# Designing a minibinder against Priestia 6-phosphofructokinase

A histidine juts from one of the target's helices, offering a ring that can both pack against other side chains and form hydrogen bonds. It belongs to 6-phosphofructokinase from Priestia, a glycolytic enzyme, of which the sequence here may be only part.

Target sequence: MMKLGVLTSGGDAPGMNAAIRAVVKTAVYHNMEVMGIEGGYQGLIEGKLYRLTSTDVDYIADKGGTFLKTSRCPEFMKESGRIKALSILKDYGINHLGVIGGEGSCKGTQNLHQLGVIVIGIP

Starting binder, a helical protein of 64 residues: DLEELEELVDELAKLAKKGKYNSDAVVSLARRLREIAKEFEDGDEKKAAIAIKIDVLIDKYENR

Backbone model:
């Protein structure tokens, strides 16, 4: 069974909650379990993951900010931080990572992809 | 192969964000890419990731 982690990264942007909803609904449609990651990459490194269901995201699209929250994570810019993130993803059995954010946030995920995590960048 | 298909999906998303295509064209092209993705038999994890990208792109532009 495939598991997808989803996080928002970068500054708050309009439409992030709609993107979260789309990712969760689509992943569930494809029979994936979804883990929400609270606080972006910092939350991932800290292990702040929780299960999201399709109904958990039914009414978030019109709300401001990000349902998952975001935080700056200078540690993720270091190889050691990316290794910690990978370890957490492997511990949860997460093989897909949905990253919602601007172009800079999507570019920062190439390293995880090279280490065997399937990264789904959603600008 | 699936890597080339993913590159096409990413390029479509970039062009759509730049306004190179109207919303109907983006959805039509994305649906065509989704049908092509169905023809791949192996790489279930990668196929699922590409399908998610495509479906999110369709959802983003279909309501415009």
């Amino acid at each position: 069974m495939m598991k997808l982690g989803v996080l928002t990264s970068g500054g708050d942007a309009p439409g992030m909650n709609a993107a979260i909803r789309a990712v969760v609904k689509t992943a569930v449609y494809h029979n994936m379990e979804v883990m929400g990651i609270e606080g972006g990459y910092q939350g991932l490194i800290e292990g702040k993951l929780y299960r999201l269901t399709s109904t958990d995201v039914d009414y978030i699209a019109d709300k401001g900010g990000t349902f998952l929250k975001t935080s700056r994570c200078p540690e993720f810019m270091k190889e050691s931080g990316r290794i910690k993130a990978l370890s957490i993803l492997k511990d949860y059995g997460i093989n897909h990572l949905g990253v919602i954010g601007g172009e800079g946030s999507c570019k920062g995920t190439q390293n995880l992809h090279q280490l065997g995590v399937i990264v789904i960048g959603i600008p | 192969d699936l890597e080339e298909l993913e590159e096409l999906v990413d390029e479509l998303a970039k062009l759509a964000k730049k306004g190179k295509y109207n919303s109907d064209a983006v959805v039509s092209l994305a649906r065509r890419l989704r049908e092509i993705a169905k023809e791949f038999e192996d790489g279930d994890e990668k196929k699922a990731a590409i399908a998610i990208k495509i479906d999110v792109l369709i959802d983003k532009y279909e309501n415009r």

All structures and outcomes here are a structural model's predictions, plausible but untested by experiment. Each mutant is built on the best design so far, called the baseline, and compared with it. Changes are always in the binder.

## The face of binder helix 3

Does the K14R and K60F mutant bind the target more weakly?

Result: No, predicted binding is equivalent, and the baseline stays. Binder position 14, in helix 1, keeps its positive charge, while position 60, in helix 3, trades a charge for an aromatic ring. The model cannot place either the starting design or this mutant reliably on the target, so there are no contacts to interpret.

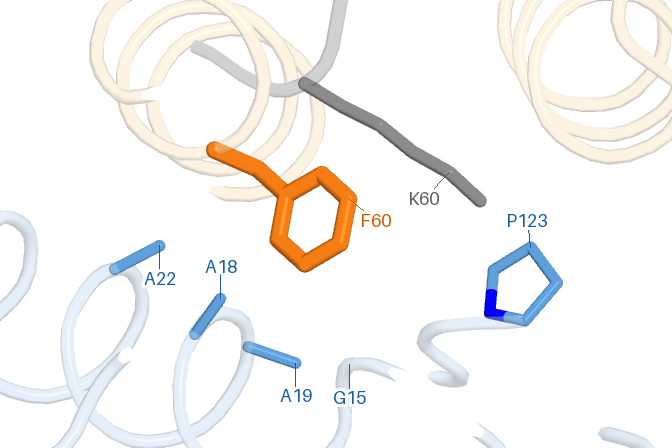
K60F near target Gly15, Ala18, Ala19, Ala22 and Pro123, with the old side chain gray, the new one orange and target residues blue. Each close-up shows one of several predicted models, with close polar atoms joined by dashes; the discussion ignores those that don't recur across predictions.

Does the A49K and V56L mutant lose or gain affinity?

Result: It loses predicted affinity and is set aside. Both changes enlarge side chains on helix 3, and one adds a charge. The binding position remains uncertain, so contacts cannot explain the loss.

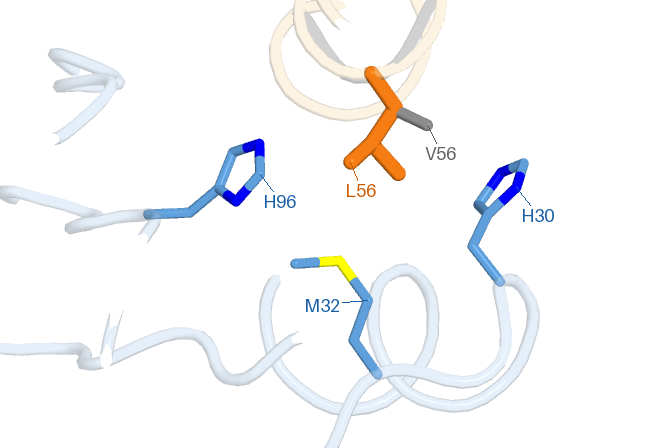
V56L near target His30, Met32 and His96, with the old binder laid onto the new pose.

Should A48E with K60H count as a gain of binding?

Result: No, the model has it losing binding, and it is dropped. Adding a glutamate and removing a lysine makes helix 3 more negative. With no dependable placement on the target, neither change can be singled out.

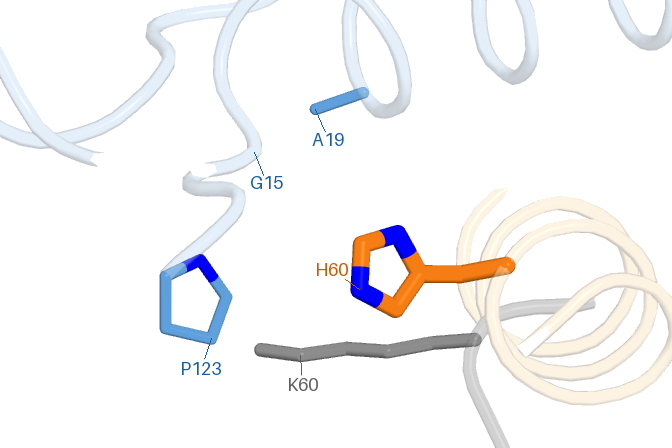
K60H near target Gly15, Ala19 and Pro123.

How does the I52V and D55A mutant fare against the baseline?

Result: It is predicted to fare worse, so the starting design remains. Both changes shorten side chains in the middle of helix 3, removing a methyl group at 52 and a carboxylate at 55. The complex is still too uncertain to show why.

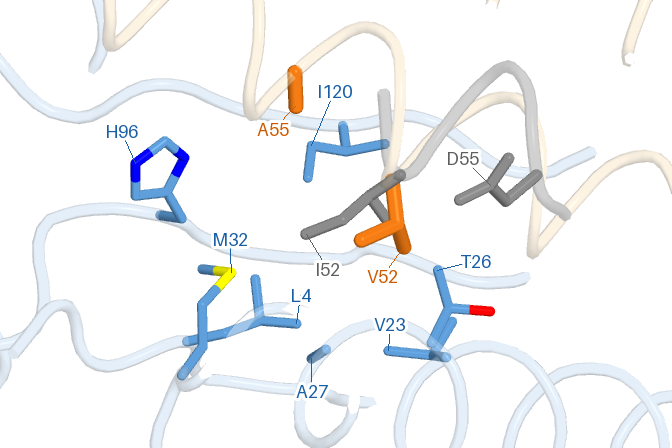
I52V and D55A near target Val23, Thr26, Ala27, Met32 and Ile120.

Should we expect A51E with D59A to boost binding?

Result: Yes, a boost is predicted, and this mutant becomes the baseline. The binder now takes up a well-defined position. Its Glu51 hydrogen-bonds to target His30, which an alanine side chain cannot do, and its Ala59 rests against target Ala18. A small nonpolar group probably suits that spot better than aspartate, which is costly to take out of water. Either change, or both, may be responsible.

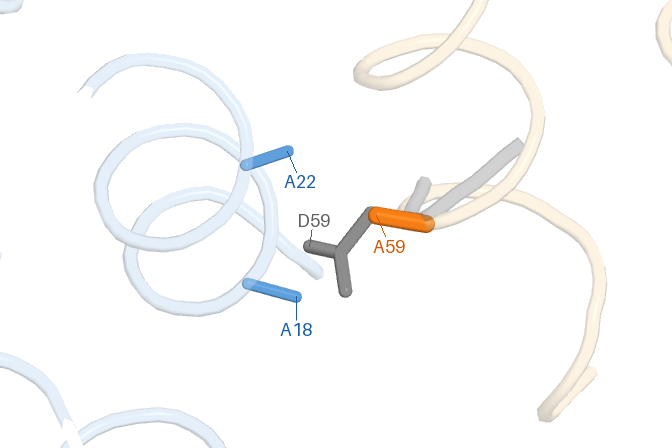
D59A near target Ala18 and Ala22, with the old binder laid onto the new pose.

## Beside the target's strands and loops

Is binding lower or higher after A13F and E45I?

Result: Neither; it is computed to be essentially the same, and the baseline holds. On helix 1, Ala13 only grazes target Pro123, whereas Phe13 packs against it. On helix 3, Ile45 keeps the glutamate's contacts with target Met2 and His96 but exchanges Ile118 for Met32. Binder Ile52 also loses contact with target Ile120, so gains and losses may cancel.

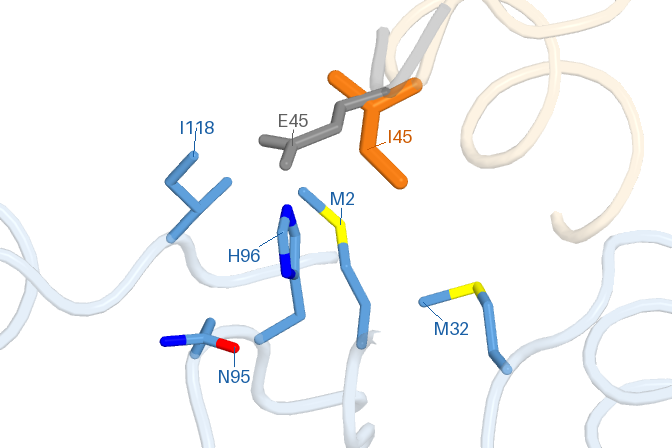
E45I near target Met2, Met32, His96 and Ile118.

Do A49I and D55N make this a weaker binder?

Result: Not weaker; the prediction is stronger, and both changes join the baseline. Binder Ala49 touches target Ile120, while the larger Ile49 also reaches His96, plausibly covering more of the strands' nonpolar surface. Binder Asn55 keeps the aspartate's hydrogen bond to target Thr26 without carrying a charge. The pair comes out ahead even though position 55 no longer packs against Thr26 and binder Ile52 loses its contact with Ile120.

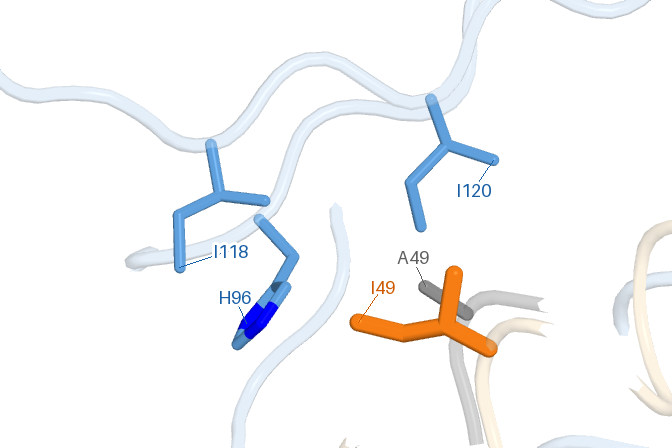
A49I near target His96, Ile118 and Ile120.

Does the K17R and I49L mutant lose or gain affinity?

Result: Neither gain nor loss is predicted, and the baseline is kept. Binder Leu49 lies against target His96 and Ile120 just as isoleucine does, suggesting that either branched hydrocarbon will serve. On helix 1, Lys17 brushes target Gly101, Gly102 and Pro123, and Arg17 brushes Glu103 and Pro123 just as lightly.

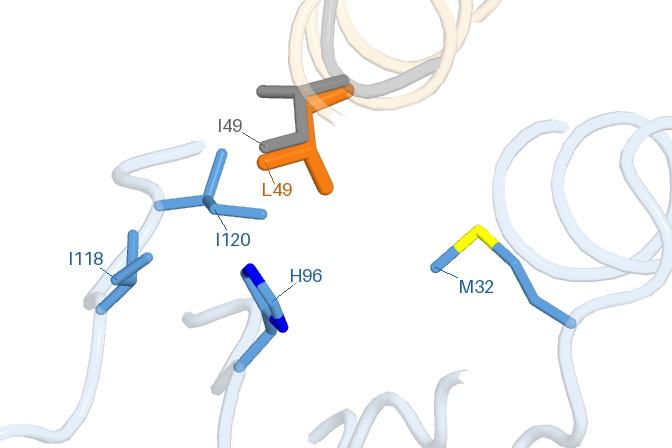
I49L near target Met32, His96, Ile118 and Ile120.

Should K17Q with A48G count as a gain of binding?

Result: No, it loses binding in the model and is not kept. Binder Gln17 sits more closely against target Glu103 and Pro123 than lysine does, but gives up a positive charge near that glutamate. Binder Ala48 packs against target His30, whereas Gly48 only skims Thr26, His30 and Met32. Binder Glu45 also stops packing against target His96. Glycine tends to destabilize helices, which may add to the cost.

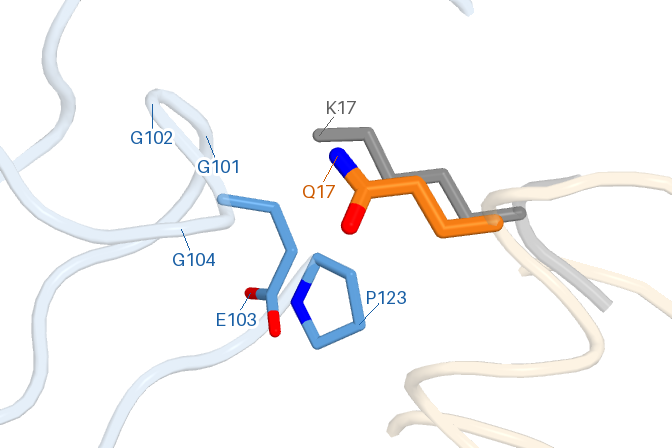
K17Q near target Gly101, Gly102, Glu103 and Pro123.

## Along the target's helix

How does the E51Y and V56T mutant fare against the baseline?

Result: It is predicted to fare about equally, so the baseline stands. Binder Tyr51 replaces the hydrogen bond to target His30 with packing against it. Binder Thr56, similar in shape to valine, keeps the contacts with target Ala19 and Ile122. Elsewhere, binder Lys17 gains a hydrogen bond to the backbone of target Gly102. His30 seems to accept either a polar or an aromatic partner.

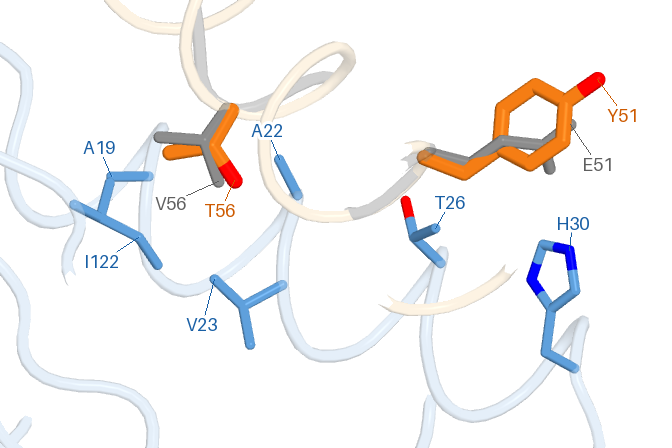
V56T and E51Y near target Ala19, Ala22, Val23, Thr26, His30 and Ile122.

Should we expect E45T with N55A to boost binding?

Result: No, expect no change, and neither is carried forward. Binder Thr45 still touches target Met2 but loses the glutamate's packing and hydrogen bond with His96. Binder Ala55 gives up the hydrogen bond to target Thr26 and only grazes Ala22 and Thr26. These bonds appear to add little, perhaps because water can satisfy the same groups.

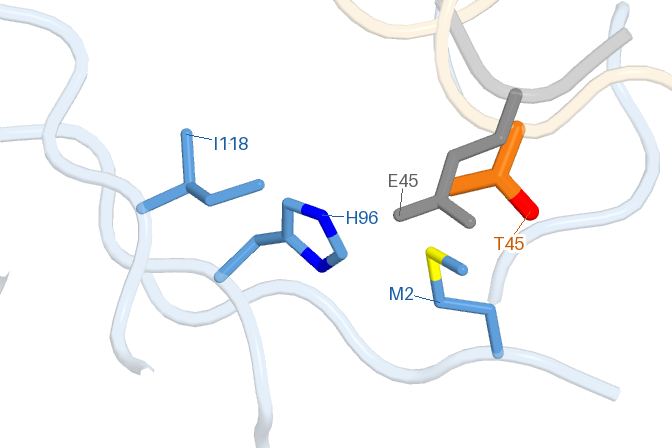
E45T near target Met2, His96 and Ile118.

Is binding lower or higher after A48K and V56A?

Result: Higher, by prediction, and this mutant is the new baseline. Binder Lys48 keeps alanine's packing against target His30, with a longer chain to lay beside the ring. Binder Ala56 retains target Ile122 but loses valine's contact with Ala19. Elsewhere, binder Lys60 comes to rest on target Gly15, while Glu45 stops packing against His96. The smaller residue at 56 may let the helix settle closer, although its effect is not separated from that of Lys48.

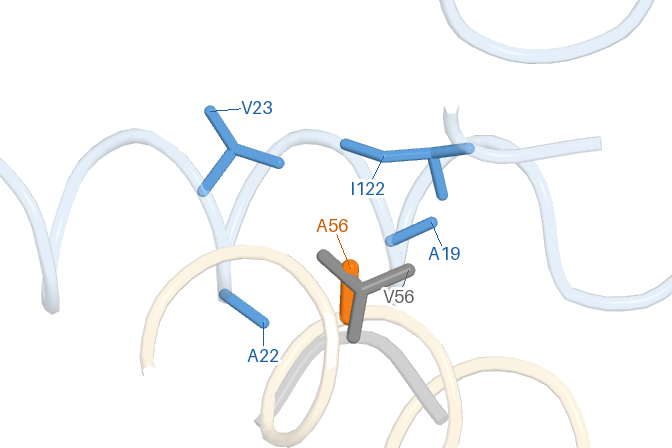
V56A near target Ala19, Ala22, Val23 and Ile122.

## The centre of the site and its edges

Do E45Q and I52K make this a weaker binder?

Result: Yes, far weaker in the model, and the mutant is discarded. It no longer has a reliable position on the target. In the baseline, binder Ile52 nestles among target Val23, Thr26, Ala27, Met32 and Ile120, a mostly nonpolar hollow with no countercharge for lysine. Binder Glu45 touches target Met2 and hydrogen-bonds to His96. Since mutants with isoleucine or threonine at 45 hold their ground, I52K is the likelier cause.

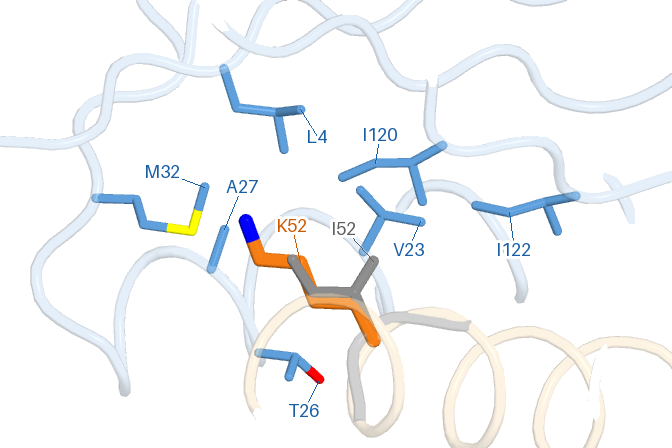
I52K near target Val23, Thr26, Ala27, Met32 and Ile120, with the mutant laid onto the baseline's pose.

Does the K48N and I49H mutant lose or gain affinity?

Result: It loses a great deal of predicted affinity and is rejected. Yet binder Asn48 keeps the packing against target His30 and adds a hydrogen bond to it. Binder His49 keeps target His96 and Ile120, adds Ile118, and hydrogen-bonds to His96. Binder Ala56 also gains contact with target Ala19. The contacts alone do not explain the decline. Burying a polar ring against isoleucines may be costly, and asparagine is a poorer helix former than lysine.

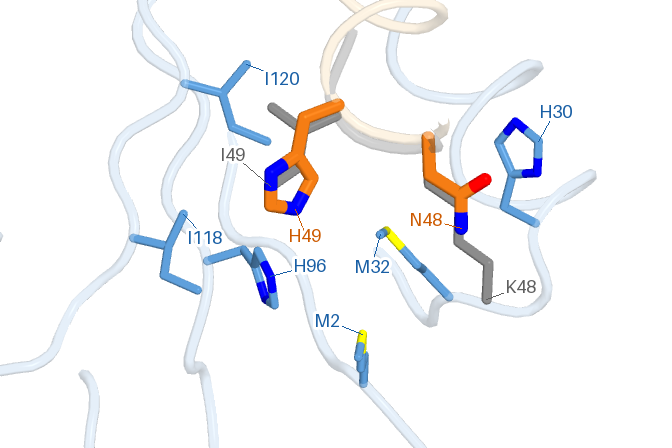
I49H and K48N near target His30, Met32, His96, Ile118 and Ile120.

Should N55A with A56E count as a gain of binding?

Result: No, the predicted loss is large, and the baseline stays. The model can no longer seat the binder with confidence. In the baseline, binder Asn55 hydrogen-bonds to target Thr26 and Ala56 fits against target Ile122. N55A is tolerated alongside E45T in an earlier design, so suspicion falls on Glu56, which would push a longer, charged side chain into a tight nonpolar space.

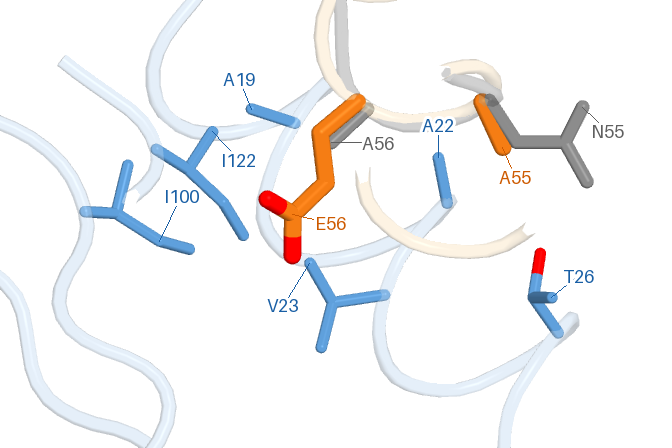
A56E and N55A near target Ala19, Ala22, Val23, Thr26 and Ile122, with the mutant laid onto the baseline's pose.

How does the L29R and R64Q mutant fare against the baseline?

Result: It is predicted to fare better, and both changes are kept. Binder position 29, in helix 2, makes no lasting contact with the target as either leucine or arginine. At the binder's C-terminus, Gln64 packs against target Pro14 and hydrogen-bonds to its backbone, just as arginine does. These contacts leave the improvement unexplained.

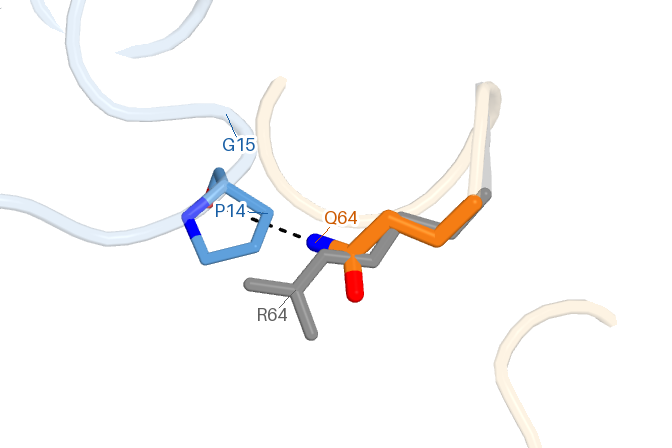
R64Q near target Pro14 and Gly15.

## The whole interface

The best design is the L29R and R64Q mutant, which also carries A48K, A49I, A51E, D55N, V56A and D59A. It has a confidently modelled interface and is predicted to bind far better than the starting design.

Final sequence: DLEELEELVDELAKLAKKGKYNSDAVVSRARRLREIAKEFEDGDEKKKIIEIKINALIAKYENQ

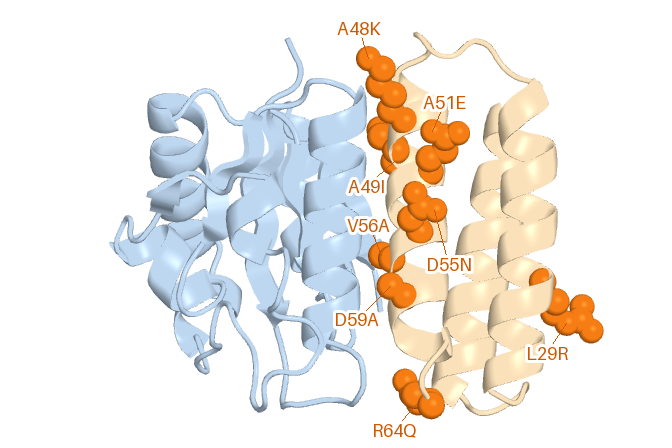
The whole final complex, with the target pale blue, the binder pale orange and side chains that differ from the start as orange spheres.

The predictions favor a binder that lays helix 3 across the target with a nonpolar centre. They favor isoleucine at binder position 52, against target Val23, Thr26, Ala27 and Met32, and isoleucine or leucine at 49, against target His96 and Ile120. Small, uncharged side chains suit 56 and 59, where alanines meet target Ile122 and Ala18.

Around this centre, the favored design is more polar. Binder Lys48 packs against target His30 and Met32, while His30 accepts glutamate or tyrosine at 51. Binder Lys17, Lys60 and Gln64 hydrogen-bond to the target backbone at Gly102, Pro123 and Pro14, respectively. The hydrogen bonds from binder positions 45 and 55 appear dispensable.

Because the changes come in pairs, what to avoid is inferred. The predictions argue most strongly against charge at 52 or 56 and against asparagine at 48 combined with histidine at 49. They also disfavor the mutants with glycine or glutamate at 48, leucine at 56 or valine at 52. Overall, they favor a snug nonpolar fit over extra hydrogen bonds.